The target was the molybdopterin synthase sulfur carrier subunit from a Schekmanbacteria bacterium.

Target sequence: MTLKILYFAAIREKLGKKSEEITAREGETVGDLMKRLSEKYEIVAQMEKTLMVAVNKEYRDNSYLLKDGDEVALIPPVSGGQ

Starting nanobody (VHH) binder, numbered sequentially along the chain: QVQLQESGGGTVQPGGSLKLSCSAAPEPGYRVYYMGWFRQAPGQEREFVAGILIGGGKTYYADSVKGRFTISRDNAMNAVYLQMNSVKAEDTAVYYCAAELMYIAGRYIDIYEYWGQGTQVTVSS

Nothing here was measured; all structures and effects on binding were computed predictions.

## Design 1: I109->V

With I109->V in the binder's CDR3, affinity for the target was predicted to stay about the same. Isoleucine made a backbone-to-backbone hydrogen bond with target K57 and packed against target I75. Valine, also branched and hydrophobic but one carbon smaller, kept both contacts and added one with target Y59. The mutation was not kept.

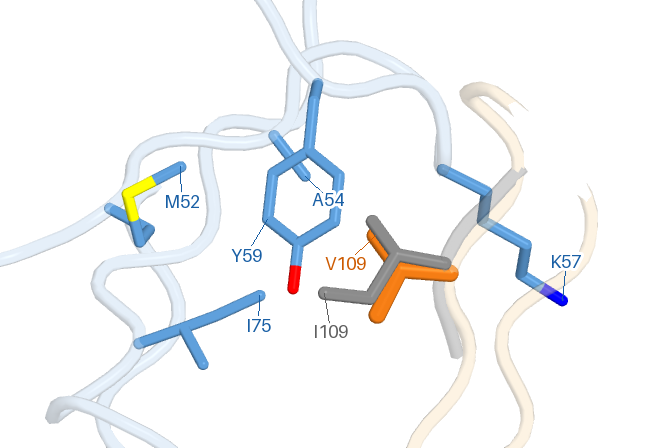
I109->V, with the old side chain in gray, the new one in orange, and target residues including K57, Y59 and I75 in blue. Only one of the repeated predictions is pictured each time, with dashes for its possible hydrogen bonds; a bond that most other predictions lack is treated as absent in the text.

## Design 2: Y34->F

Placed in CDR1 of the starting design, Y34->F appeared unfavorable to predicted binding. Tyrosine lay against target A9 and E13, whereas the mutant could not be placed on the target with confidence. Phenylalanine lacks only the hydroxyl, which suggested that a polar tip mattered near the charged E13. Y34 stayed.

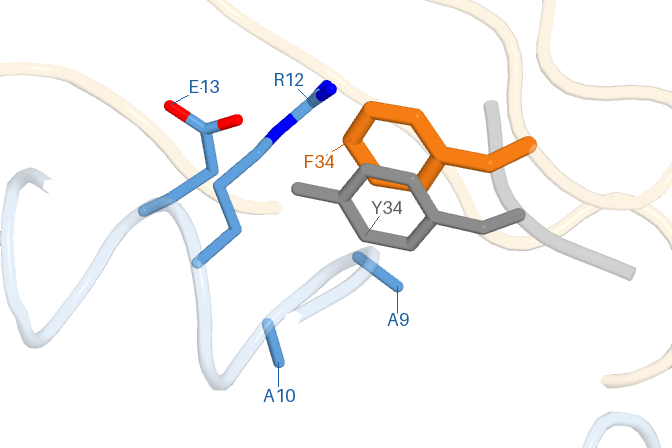
Y34->F beside target A9, A10, R12 and E13.

## Design 3: Y60->D

The Y60->D variant's affinity was estimated to be close to that of the starting design. The CDR2 tyrosine rested on target A10, while the shorter, charged aspartate only grazed target A10, E13 and K14. The ring's packing therefore seemed to contribute little, and the mutation was set aside.

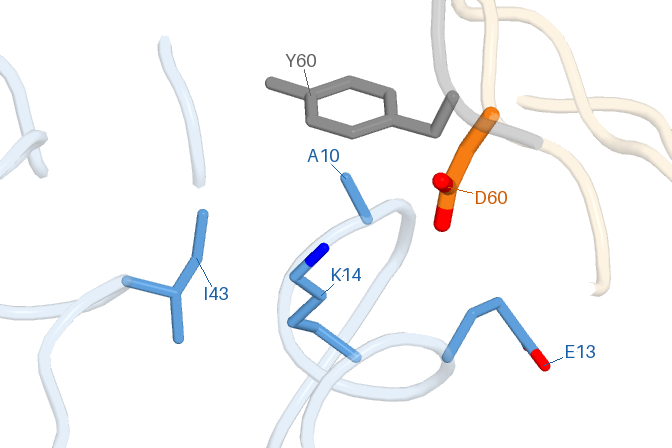
Y60->D with target A10, E13, K14 and I43.

## Design 4: Y60->F

Following Y60->F, modelled binding was essentially unaltered. Phenylalanine preserved the contact with target A10 and reached the hydrophobic target I43, while binder M102 gained a contact with target I75. The extra contacts brought no clear advantage, so Y60 was retained.

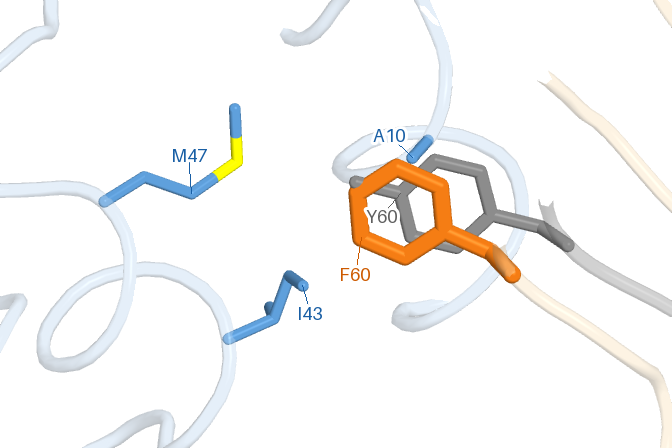
Y60->F near target A10, I43 and M47.

## Design 5: L53->A

With L53->A in CDR2, affinity was expected to hold roughly steady. Leucine only brushed target A9 and P76, and alanine made no lasting contact. Trimming such a loosely engaged side chain probably left little to lose. The starting design remained the best design so far.

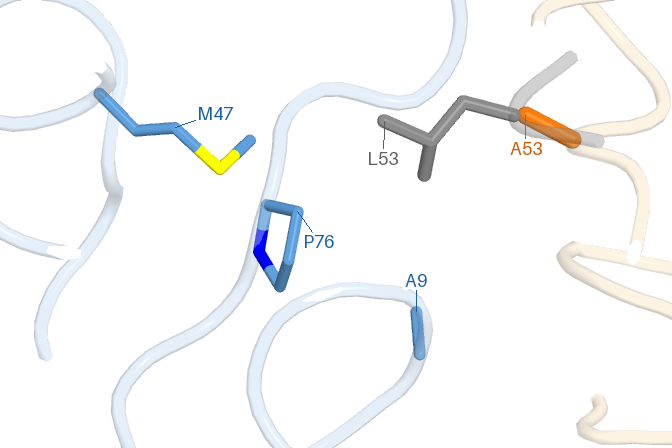
L53->A with target A9, M47 and P76.

## Design 6: E100->Y and Y108->K

Together, the CDR3 mutations E100->Y and Y108->K seemed detrimental to predicted binding. Binder E100 had formed a salt bridge with target R12, hydrogen-bonded to the backbone of target A9 and packed against target F8. Binder Y108 had leaned on target K57.

The double mutant had no reliable binding position and was dropped. Tyrosine could not replace the salt bridge, and lysine may have been repelled by target K57, but the two effects could not be separated.

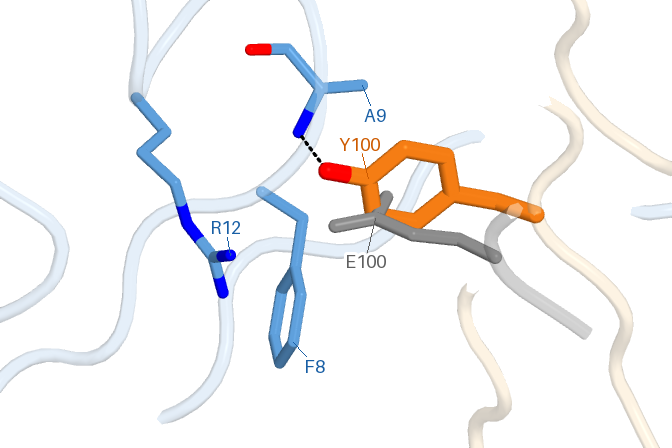
E100->Y beside target F8, A9 and R12.

## Design 7: I109->W

The I109->W variant's affinity was estimated to be lower than that of the starting design. Isoleucine had combined a backbone hydrogen bond to target K57 with packing on target I75; with tryptophan, no convincing complex emerged. Since valine was tolerated, the bulky double ring was probably too large for a spot where the two backbones met. It was rejected.

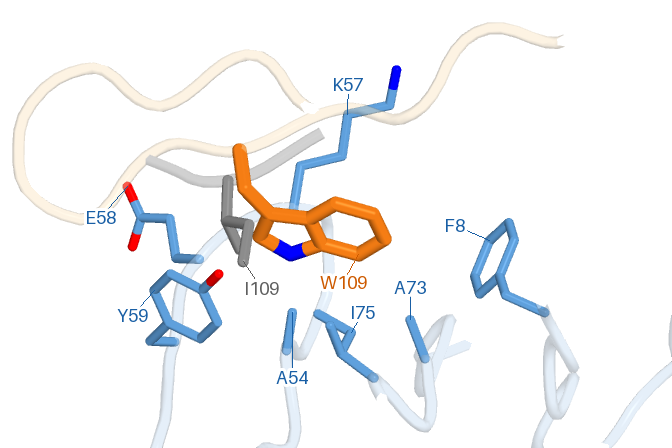
I109->W among target residues including F8, K57, Y59 and I75.

## Design 8: G55->A

After G55->A in CDR2, computed binding was much the same. Glycine's backbone had hydrogen-bonded to that of target G80, whereas alanine only skimmed target V78, S79 and G80. That bond was apparently dispensable, perhaps because the end of the target chain is flexible. The mutation was not carried forward.

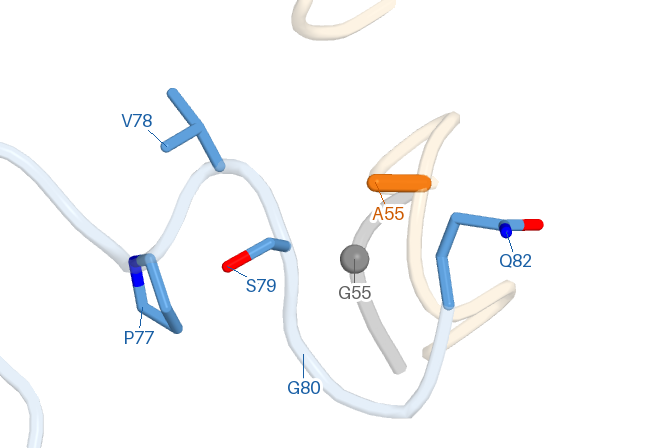
G55->A alongside target P77, V78, S79, G80 and Q82.

## Design 9: G56->H and R107->Q

With G56->H in CDR2 and R107->Q in CDR3, affinity was predicted to change little. Glycine had only just reached target G80, while histidine packed against target P77 and G80. Glutamine kept arginine's hydrogen bonds to the backbone of target Y59 and removed a positive charge near target R60. Both changes looked chemically helpful, so the contacts did not explain the flat result. Neither was kept.

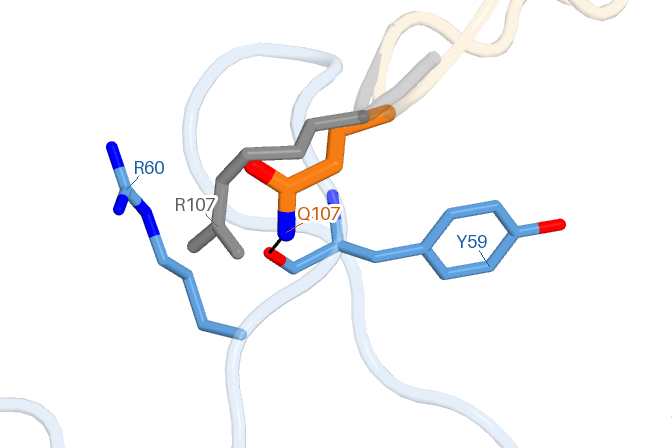
R107->Q next to target Y59 and R60.

## Design 10: Y34->S and Y60->F

Introduced into the starting design, Y34->S and Y60->F appeared to harm modelled binding. Binder Y34 had covered target A9 and E13, and binder Y60 had touched target A10, but the mutant's placement was uncertain. Because Y60->F alone was neutral, Y34->S was the likelier cause. Neither a bare ring nor a small hydroxyl-bearing side chain seemed able to stand in for Y34, and the pair was discarded.

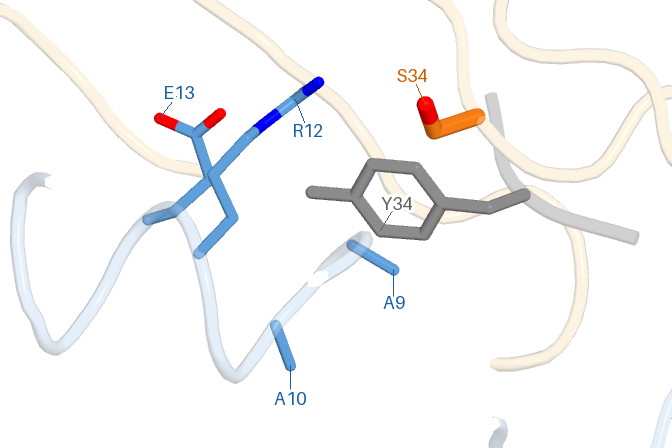
Y34->S with target A9, A10, R12 and E13.

## Design 11: E100->F

The E100->F variant's estimated affinity fell below that of the starting design, and no dependable complex was obtained. A phenylalanine side chain can neither pair with target R12 nor hydrogen-bond to the backbone of target A9, as glutamate did. Losing those polar contacts, or adding bulk, was a plausible cause both here and in the design containing E100->Y. E100 stayed.

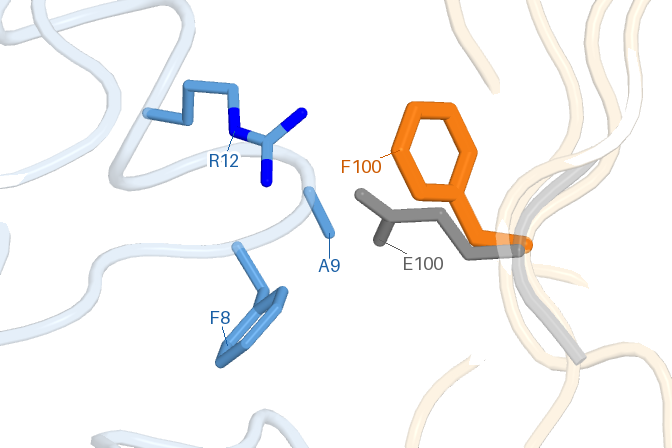
E100->F near target F8, A9 and R12.

## Design 12: L53->F and T59->A

Following L53->F and T59->A in CDR2, predicted binding was enhanced. Where leucine had only brushed target A9 and P76, phenylalanine packed against target A9, A10, P76 and G80. Such small or nonpolar residues offer a good surface for a flat aromatic ring.

Binder position 59 made no steady contact before or after. The contacts thus pointed toward F53, although neither mutation was tested alone. Both were carried forward in the new best design so far.

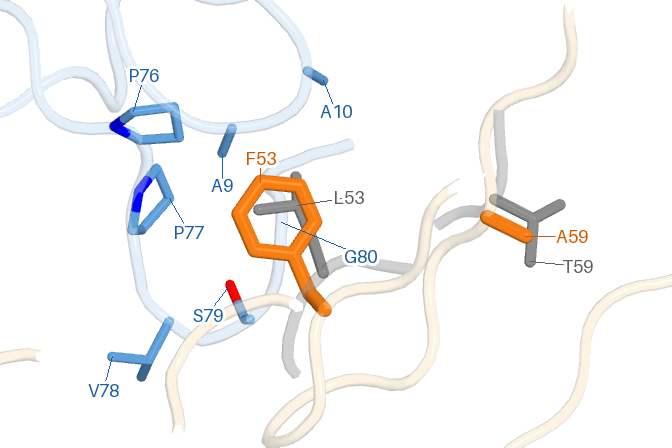
L53->F and T59->A with target A9, A10 and P76 through G80.

## Design 13: R31->F

Added to the best design so far, R31->F in CDR1 seemed favorable to computed binding. Arginine had touched target V78 in the starting design but no longer held any steady contact. Phenylalanine restored packing on V78, probably because a nonpolar ring suits valine better than a flexible, charged side chain does. The mutation was kept.

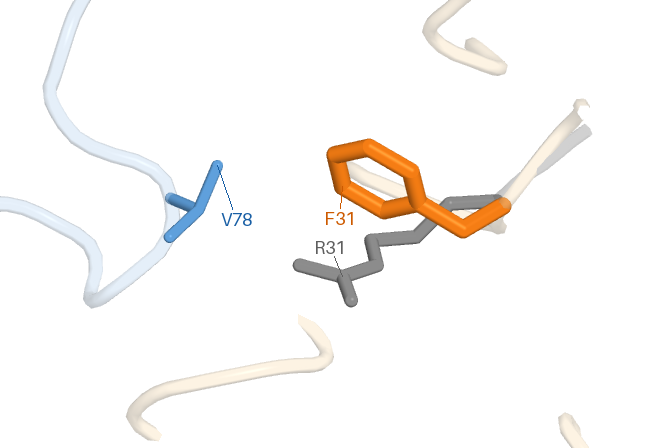
R31->F beside target V78.

## Design 14: F53->M

The F53->M variant's affinity was estimated to be lower than that of the best design so far. Methionine still met target A9 but lost the ring's contacts with target A10, P76 and G80. Given leucine's marginal contacts earlier, hydrophobicity alone seemed insufficient, and the ring's broad, rigid shape probably mattered. F53 was retained.

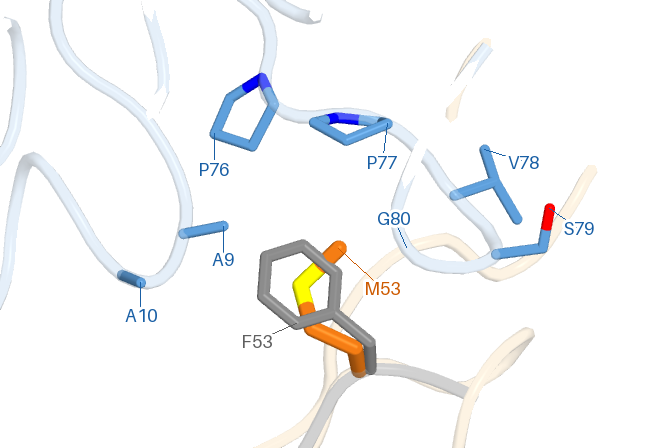
F53->M with target A9, A10 and P76 through G80.

## Design 15: I109->V

When I109->V was made in the binder now carrying F31, F53 and A59, affinity was predicted to increase. Both isoleucine and valine made the backbone hydrogen bond with target K57 and packed against target Y59 and I75, so the contacts did not explain the gain. The same mutation had been neutral in the starting design, a reminder that an effect can depend on the rest of the sequence. V109 was carried forward.

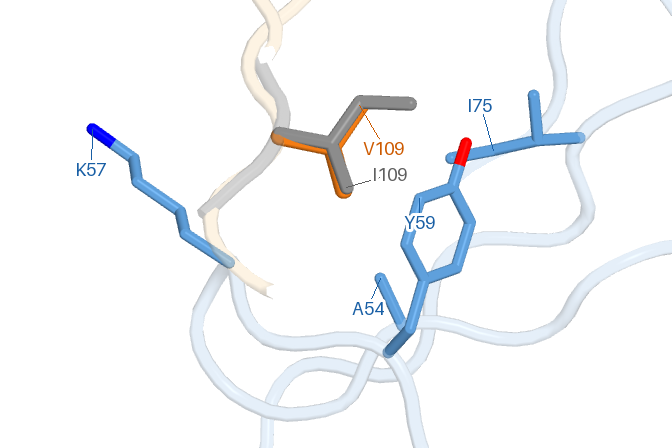
I109->V among target A54, K57, Y59 and I75.

## Design 16: G56->S

In the best design so far, G56->S appeared to weaken predicted binding. The CDR2 glycine had lightly touched target V78 and S79, while serine made no persistent contact. Elsewhere, binder Y33 lost its packing on target A9 and V78 and its hydrogen bond to the backbone of target P76, although binder M102 gained a contact with target I75.

Serine may have shifted how the neighboring loops sat on the target. Histidine had been tolerated here in an earlier double mutant, so this did not establish a general need for glycine. G56 stayed.

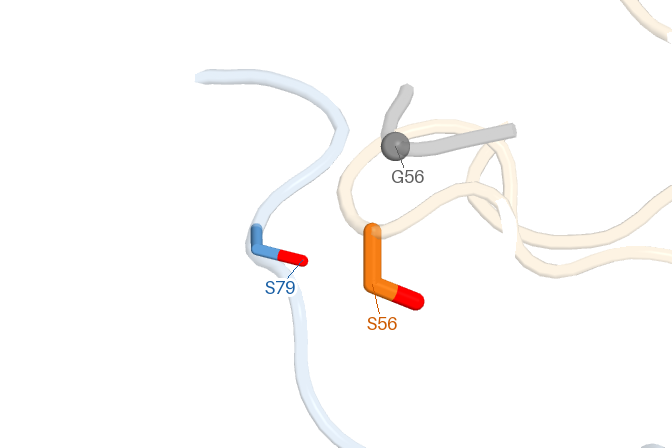
G56->S near target S79.

## Design 17: I54->M

Following I54->M in CDR2, modelled binding was practically unchanged. Neither side chain made steady contact with the target, so exchanging one hydrophobic residue for another presumably left the interface alone. The mutation was not kept.

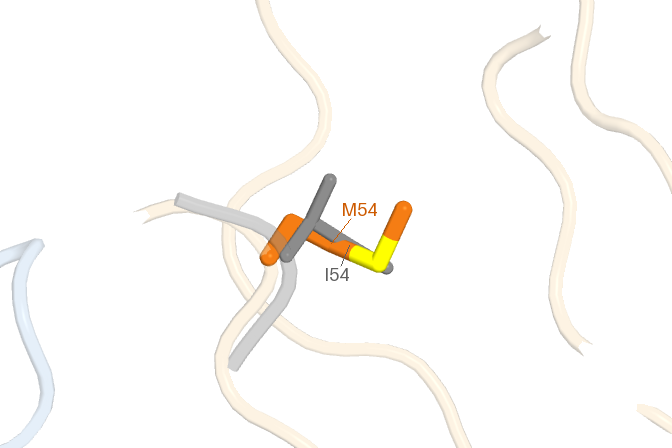
I54->M, with no target residue close enough to be drawn.

## The final design and what the target favored

The best design overall was design 15, which carried R31->F, L53->F, T59->A and I109->V. It was predicted to bind far better than the starting design, with moderate confidence in the modelled interface.

Final sequence: QVQLQESGGGTVQPGGSLKLSCSAAPEPGYFVYYMGWFRQAPGQEREFVAGIFIGGGKAYYADSVKGRFTISRDNAMNAVYLQMNSVKAEDTAVYYCAAELMYIAGRYVDIYEYWGQGTQVTVSS

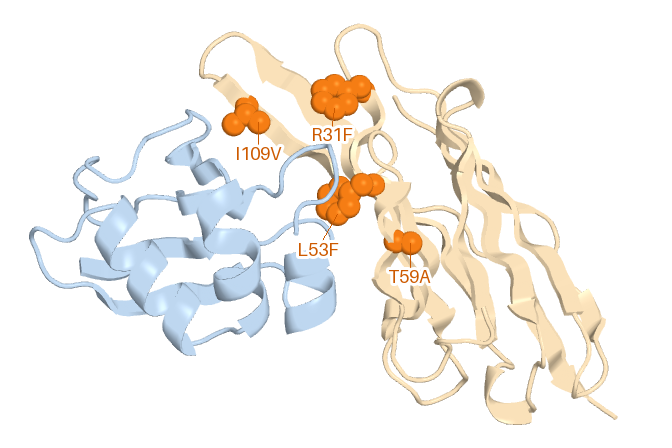
The final complex, with the target in pale blue, the binder in pale orange and the side chains changed from the start as orange spheres.

The predictions favored aromatic side chains over the target's A9, A10 and P76 to G80 surface. Binder F53 bridged the two stretches, binder F31 covered target V78, and binder Y33 added packing and a hydrogen bond to the backbone of target P76. Tyrosine was preferred at binder position 34, against target A9 and E13, with framework residues F38 and F48 also resting on E13.

In CDR3, the favored design combined acidic and compact hydrophobic side chains. Binder E100 paired with target R12, binder D110 with target K57, and binder E113 with target R12 and K18, though only E100 was probed by mutation. Binder V109 and I111 packed against target I75, while the backbones of binder R107 and V109 bonded to those of target Y59 and K57, respectively.

The predictions argued against an aromatic ring at binder position 100, tryptophan at 109, phenylalanine or probably serine at 34, methionine in place of F53, and serine at 56. The mutations tried at binder positions 54, 55 and 60 made little predicted difference.